Biochemist: The target is a DUF4440 domain-containing protein from Gemmatimonadota: MNLVTGNKTYVPALIALLAFSVSLPGTGTAQDDIERAVENAQRSWLDHDMAALVSGSDTVRLRIPGIAPSASLRPGQAARLLEQYVRPTQELSFQVSSLRELSDDHVYAEMVRVYVVKGTDQQREETVLLGFRKIGGRWSLREVRVTP

The starting minibinder is: RDRDRDRDRERRERLRRIFEFFRDFYPDAAEIVRRAIKRGGLGSEEGRERLKRELMRRNPQFDEEFLDDIFEPFSDDEDEDFYDDLDDDFFDD

Backbone model:
């Protein structure tokens, strides 16, 4: 214990402050304006997080290849079918190309999807319509249609 | 008067939104919609059902629930006669 030259034991009472949860807006997909709802859907699709995509919804209708059109699905069933649909692919982009209001509480977003089939170099493009309804002041996804 | 003009303006806008939706997203179906708007009858359930059947017959990708949602705003309108008596220049704007 003899090398204490200019050595100061400096034990600051450091505040281990984690600003972890400070800036995140809500984590759900339902939003109070349509642009946020579309951005949340975009992120969810790009992450293949289909549970997040439909999480603000009571029911969702699907028109996608390989699935017969059906009555409205519960969100969990819709998420599973969407996950199966996108599983063999990797997303490159999922961008809004236009928005069309049918009414104050009903909007369709046209999305251009660019993806690669896993295990190949095949890049493909398709159009996906996302149908949103405003219910209780919040936009929720109610329909996913892959168009020809 | 002013209330009537505001309601008529809203109805015209509703028709334009429906046509523009089909023109932009389903251009092959847009002419069917344009003719139905000019023909009238979208204020009545019978006229709407006739249009939906024609759309589905000519466009197999359409299902009834999809079209019901698209045409839903017309089902709450109390003035069916407005949709039967559109100006000749509705599409010429």

Structural biologist: Every structure and binding outcome here is a prediction, untested by experiment.

Biochemist: Round 1 is p.Ile18Leu/p.Phe21Met, in the binder's first helix. Ile18 grazes target Leu102, while Phe21 rests against Leu102 and Tyr108. Does this weaken or strengthen binding?

Structural biologist: It greatly weakens predicted binding, so the start remains our reference. Met21 reaches the same partners, but Leu18 makes no lasting contact. Flexible methionine may fill this hydrophobic patch less well than a ring, though either mutation could be responsible.

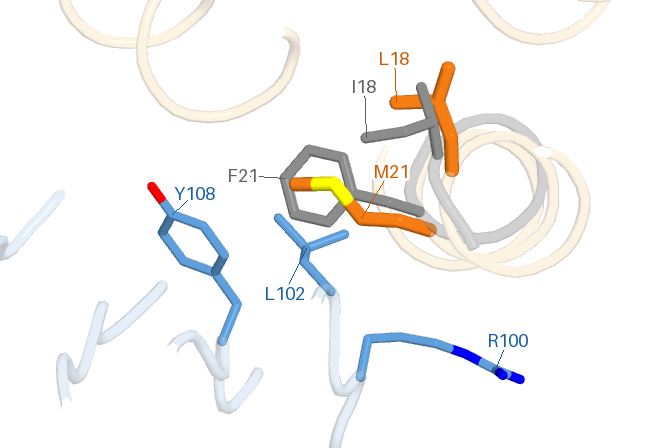
Binder p.Ile18Leu/p.Phe21Met near target Arg100, Leu102 and Tyr108, with old side chains gray, new ones orange and target residues blue. Only one of the repeated predictions is pictured each time, with dashes for its possible hydrogen bonds; the text counts only contacts that most of the models share.

Biochemist: Round 2 is p.Pro60Asp/p.Glu65Phe. The binder's loop residue Pro60 hydrogen-bonds through its backbone to target Arg63, and Glu65, in helix 4, lies against target Arg61. Which way does binding move?

Structural biologist: Upward in the prediction, making this the reference. Asp60 keeps the backbone bond, and Phe65 settles on the target's loop at Ser70 and Ala71. Covering those small residues may help, as may extra negative charge near the arginine; the two effects aren't separated.

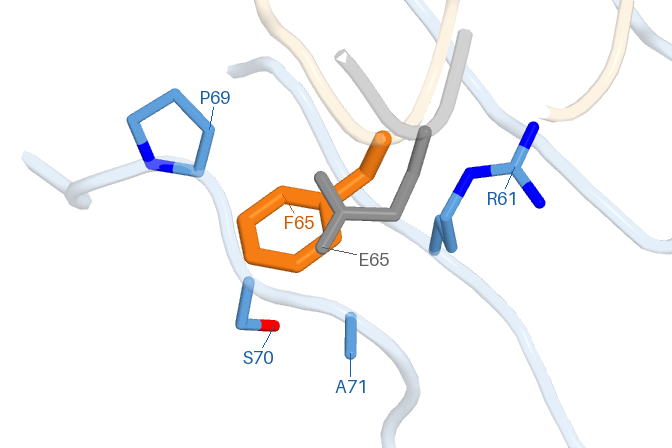
Binder p.Glu65Phe beside target Arg61, Pro69, Ser70 and Ala71.

Biochemist: Round 3, p.Phe66Glu, replaces a helix 4 ring lying against target Tyr108 and Arg145. Does it outperform the reference?

Structural biologist: No, it is predicted to do far worse, with no reliable bound arrangement. Glutamate could in principle pair with arginine, but probably cannot replace the ring's broad surface.

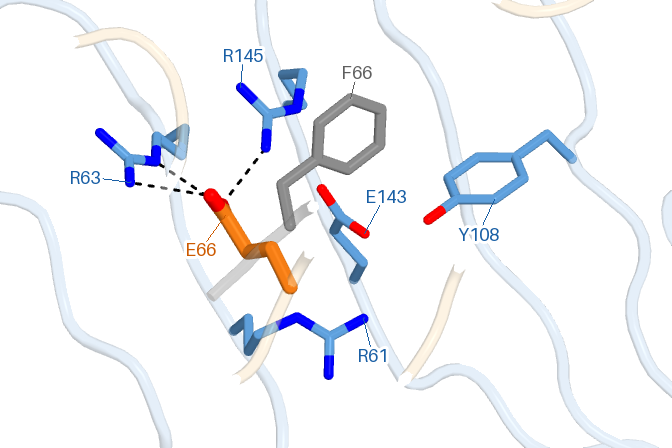
Binder p.Phe66Glu among target Arg61, Arg63, Tyr108, Glu143 and Arg145.

Biochemist: Round 4 is p.Phe65Leu/p.Ile70Glu. In helix 4, Phe65 covers target Ser70 and Ala71, and Ile70 touches target Tyr108. True or false: this binds less tightly?

Structural biologist: True, by a wide predicted margin, and its placement is uncertain. Shrinking one hydrophobic side chain and charging another could each disrupt packing.

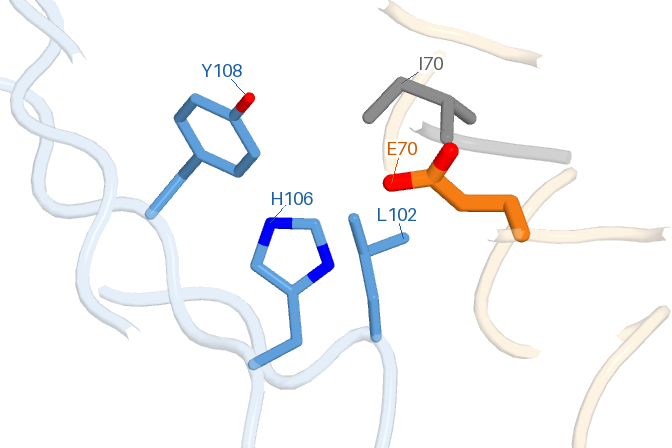
Binder p.Ile70Glu, overlaid on the earlier design's pose, near target Leu102, His106 and Tyr108.

Biochemist: Round 5 is p.Asp24Thr. In helix 1, Asp24 leans on target Arg100 and forms a salt bridge with it. Enhancing, reducing or neutral?

Structural biologist: Enhancing for predicted affinity, and it becomes the reference. Thr24 still leans on Arg100, now with a hydrogen bond. Binder Phe25, Gln61 and Ile70 gain contact with target Ser98, Thr147 and Leu102, respectively. Threonine's hydroxyl and methyl may allow a closer fit that outweighs the lost charge pair.

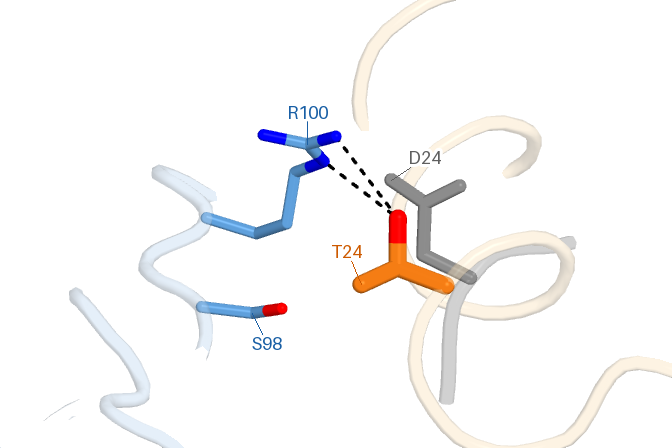
Binder p.Asp24Thr beside target Ser98 and Arg100.

Biochemist: Round 6, p.Asp79Gly/p.Asp84Ala, alters a loop and helix 5, at positions without stable target contact. Weaker or stronger?

Structural biologist: Neither, as modelled, so the reference stays. The replacements also make no lasting contact, suggesting these charges contribute little.

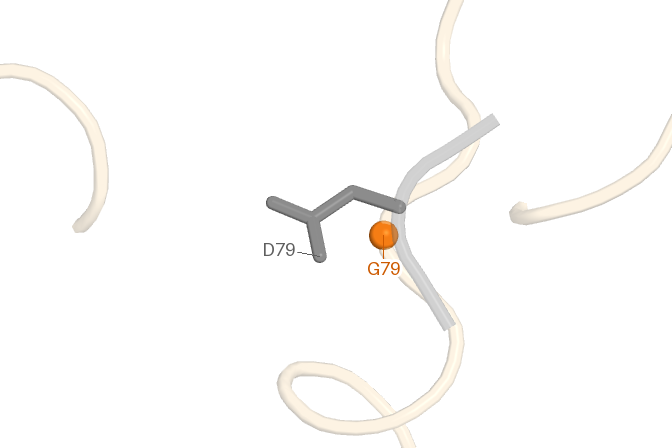
Binder p.Asp79Gly, with no target residue near enough to draw.

Biochemist: Round 7, p.Thr24Asp/p.Phe65Glu, restores starting residues where Thr24 meets target Arg100 and Phe65 meets target Ser70 and Ala71. Which direction does binding take?

Structural biologist: Downward in the prediction. Asp24 regains its salt bridge, while Glu65 leaves the target loop for Arg61. This fits threonine's earlier advantage, but doesn't isolate what Phe65 adds.

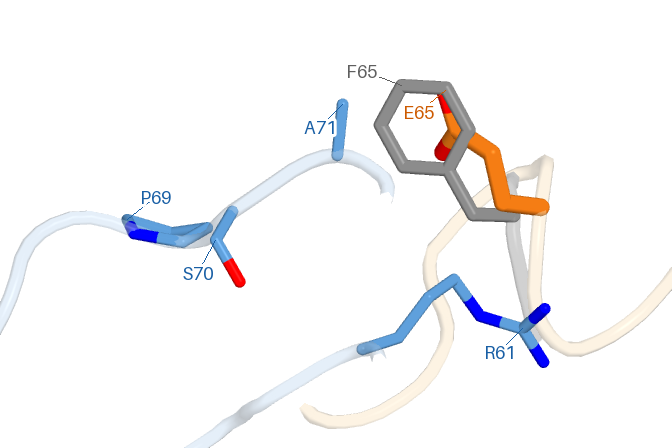
Binder p.Phe65Glu near target Arg61, Pro69, Ser70 and Ala71.

Biochemist: Round 8 is p.Tyr26Leu, in the loop after helix 1, where the tyrosine rests on target Leu129. Does it beat the reference?

Structural biologist: No, predicted binding falls sharply. Leu26 has no persistent target contact. It is hydrophobic, but apparently lacks the reach or flat shape needed here.

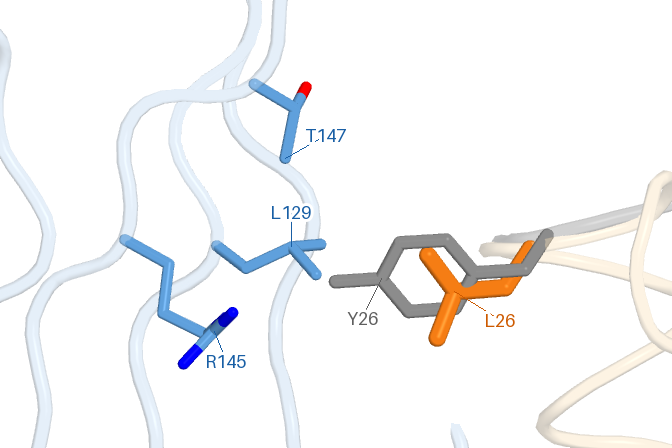
Binder p.Tyr26Leu near target Leu129, Arg145 and Thr147.

Biochemist: Round 9 is p.Glu20Asp/p.Glu45Arg. Glu20 in helix 1 only brushes target Arg100, and Glu45 in helix 3 has no regular partner. Is it true that this binds less tightly?

Structural biologist: No, computed binding is roughly equal, and the reference stands. Asp20 still brushes Arg100, and Arg45 finds no partner, which probably explains why even a charge reversal is tolerated.

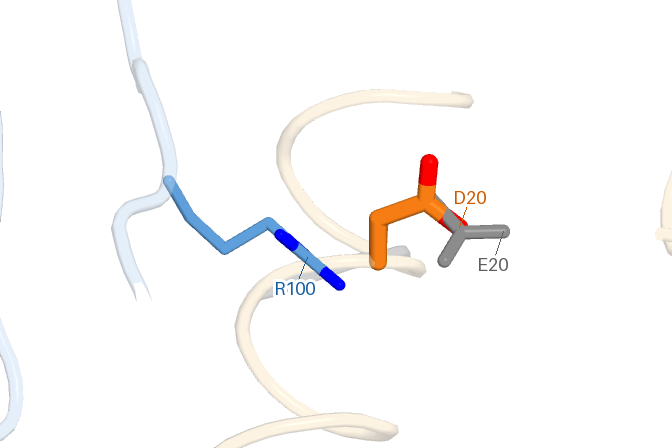
Binder p.Glu20Asp beside target Arg100.

Biochemist: Round 10 is p.Ala36Ser, in helix 2, where alanine doesn't engage the target. How would you classify it?

Structural biologist: Neutral for predicted affinity, and not kept. Serine doesn't engage it either, so its hydroxyl seems to add nothing.

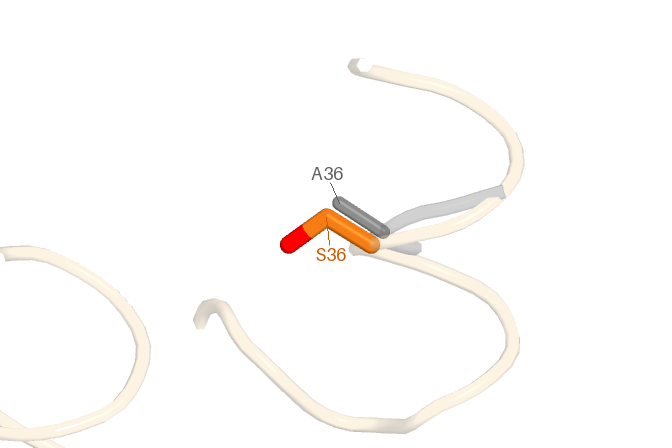
Binder p.Ala36Ser, with no target residue within drawing range.

Biochemist: Round 11, p.Phe66Gln, revisits the ring against target Tyr108 and Arg145. Does the association weaken or strengthen?

Structural biologist: It weakens greatly in the model. Gln66 touches target Glu143 and hydrogen-bonds to Arg145, but both it and binder Ile70 lose Tyr108. Since uncharged glutamine suffers as glutamate does, losing the ring is the likelier cause than charge.

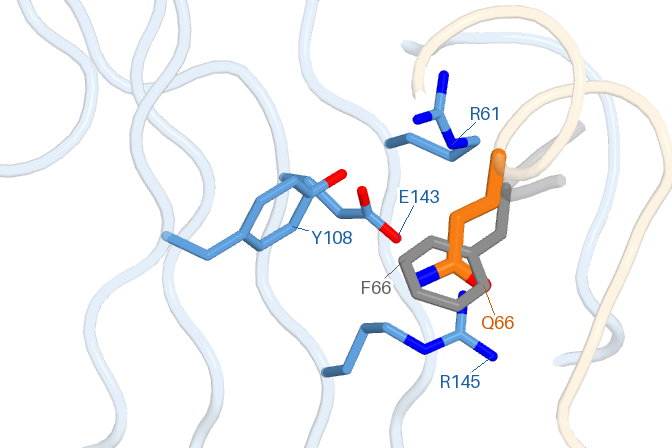
Binder p.Phe66Gln among target Arg61, Tyr108, Glu143 and Arg145.

Biochemist: Round 12, p.Phe66Tyr, adds a hydroxyl to that ring between target Tyr108 and Arg145. Up or down?

Structural biologist: Predicted binding holds level, so Phe66 stays. Tyr66 keeps both partners and adds target Glu143, though binder Ile70 slips off Tyr108. An aromatic face appears to be what matters.

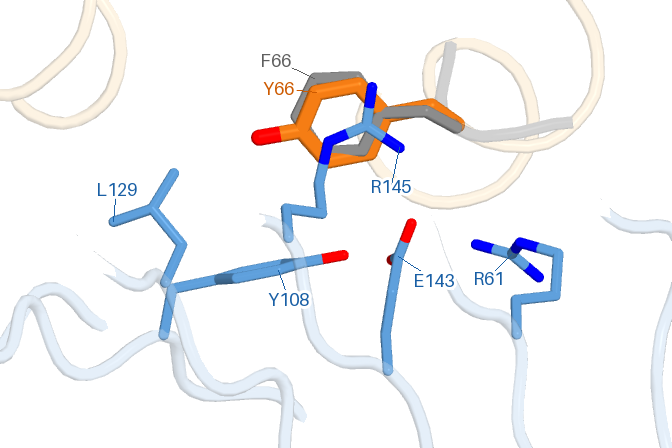
Binder p.Phe66Tyr among target Arg61, Tyr108, Leu129, Glu143 and Arg145.

Biochemist: Round 13 is p.Glu20Asp alone, shortening the side chain that skims target Arg100. Does it outperform the reference?

Structural biologist: No, they are predicted to be on par, and Glu20 stays. Aspartate keeps the charge and the glancing contact, so length seems unimportant here.

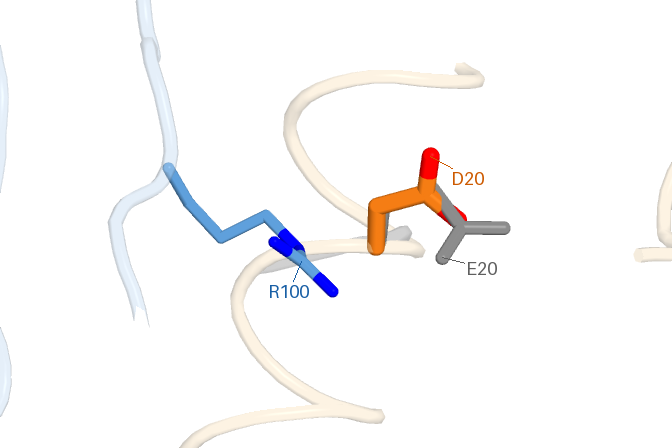
Binder p.Glu20Asp near target Arg100.

Biochemist: Round 14 is p.Ser75Thr, at a helix 4 position with no lasting target contact. True or false: binding loosens?

Structural biologist: False; it is expected to be about equal, and the reference is unchanged. Thr75 also stays clear. Binder Glu72 gains a salt bridge to target Arg133 and binder Gln61 loses target Thr147, without evident net effect.

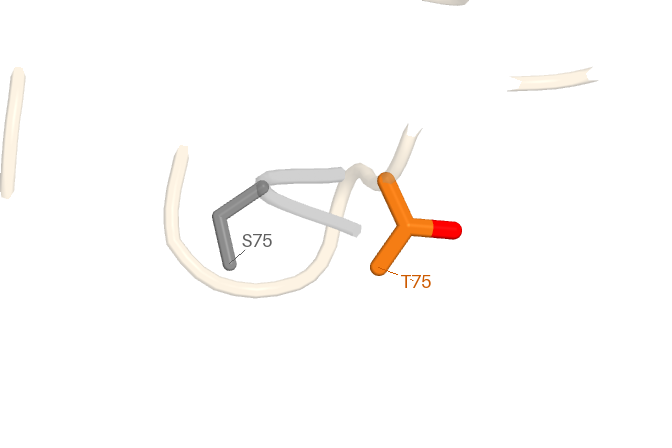
Binder p.Ser75Thr, with no target residue close enough to show.

Biochemist: Round 15 is p.Asp63Leu/p.Phe65Arg. The binder's loop residue Asp63 forms salt bridges with target Arg63 and Arg145 and touches Pro69, while Phe65 covers target Ser70 and Ala71. Enhancing, reducing or neutral?

Structural biologist: Strongly reducing, by prediction, and no dependable bound structure emerges. Removing an acid and adding a base both seem ill suited to this arginine-rich surface.

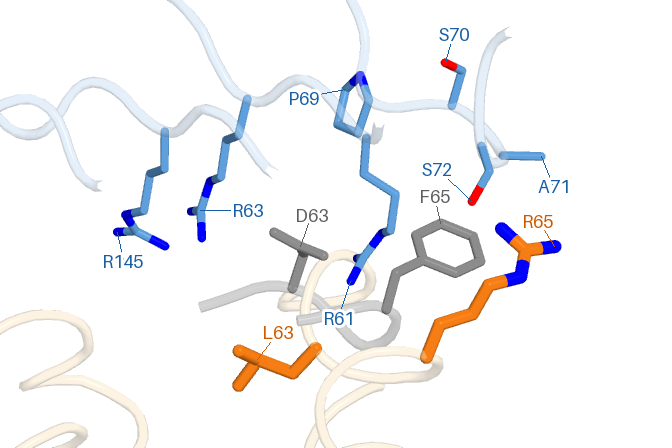
Binder p.Asp63Leu/p.Phe65Arg near target Arg61, Arg63, Pro69, Ser70, Ala71, Ser72 and Arg145.

Biochemist: Round 16 is p.Asp63Leu alone, at the acid bridging target Arg63 and Arg145. Weaker or stronger?

Structural biologist: Far weaker in the prediction, again without a trustworthy placement. Leucine is similar in size but cannot pair with arginines, so this aspartate looks like an anchor. Its loss alone could explain the previous round, leaving Arg65's effect unknown.

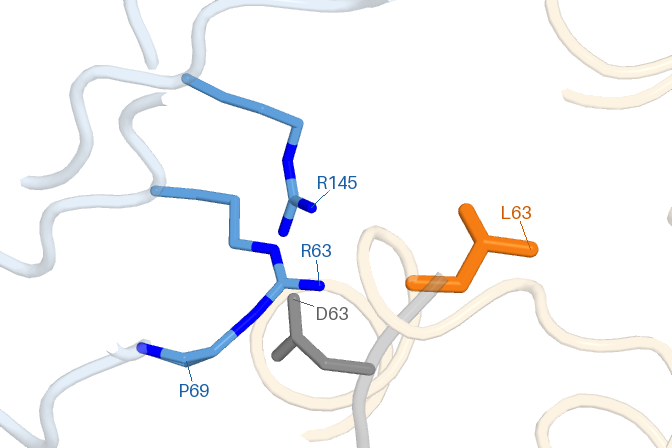
Binder p.Asp63Leu beside target Arg63, Pro69 and Arg145.

Biochemist: Round 17 is p.Phe66Asn/p.Asp69Glu. Phe66 lies against target Tyr108 and Arg145; Asp69, also in helix 4, pairs with target Arg61 and Arg133 but sits near Glu143. Which way does binding go?

Structural biologist: Steeply downward, as computed. Asn66 merely grazes target Arg61, Glu143 and Arg145, while Glu69 keeps its salt bridges and adds target Arg142. Given the other mutations at 66, the missing ring is the likely cause, though Glu69 isn't tested alone.

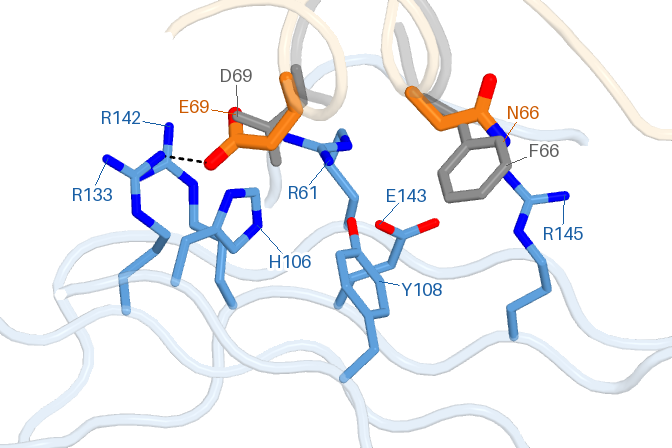
Binder p.Phe66Asn/p.Asp69Glu among target Arg61, His106, Tyr108, Arg133, Arg142, Glu143 and Arg145.

Biochemist: Which design is best overall?

Structural biologist: The round 5 design, carrying p.Asp24Thr/p.Pro60Asp/p.Glu65Phe, has a confidently modelled interface and is predicted to bind far better than the start: RDRDRDRDRERRERLRRIFEFFRTFYPDAAEIVRRAIKRGGLGSEEGRERLKRELMRRNDQFDEFFLDDIFEPFSDDEDEDFYDDLDDDFFDD

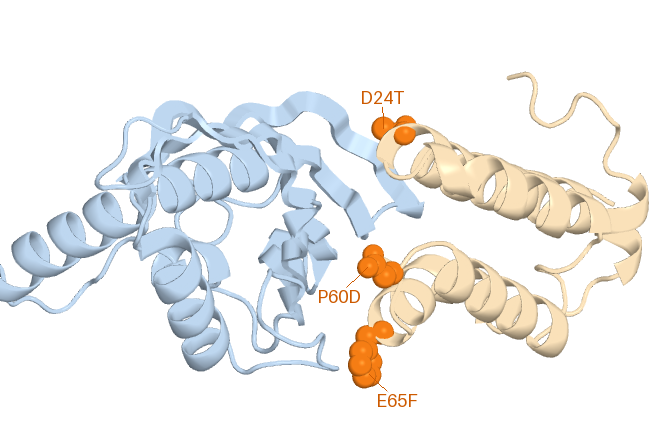
The final complex, with the target pale blue, the binder pale orange and side chains differing from the start as orange spheres.

Biochemist: So what does this target want from a binder?

Structural biologist: The predictions favor hydrophobic packing flanked by well-placed acids. Binder Phe21, Phe25, Tyr26, Phe66 and Ile70 cover the target's strands around Leu102, Tyr108 and Leu129. The evidence for a ring is clearest at 26 and at 66, where phenylalanine or tyrosine serves. Binder Asp63 anchors target Arg63 and Arg145, and threonine suits position 24 better than aspartate does.

Binder Phe65 on the target loop and Asp60 are favored as a pair. Binder Asp69 meets target Arg61 and Arg133, and binder Arg17 meets target Glu101 and Asp104, though their individual value is untested.

The predictions argue against removing the charge at 63, putting leucine at 26, or trading the ring at 66 for a nonaromatic polar side chain, even one that gains a hydrogen bond. The mutations tried away from the interface make little predicted difference.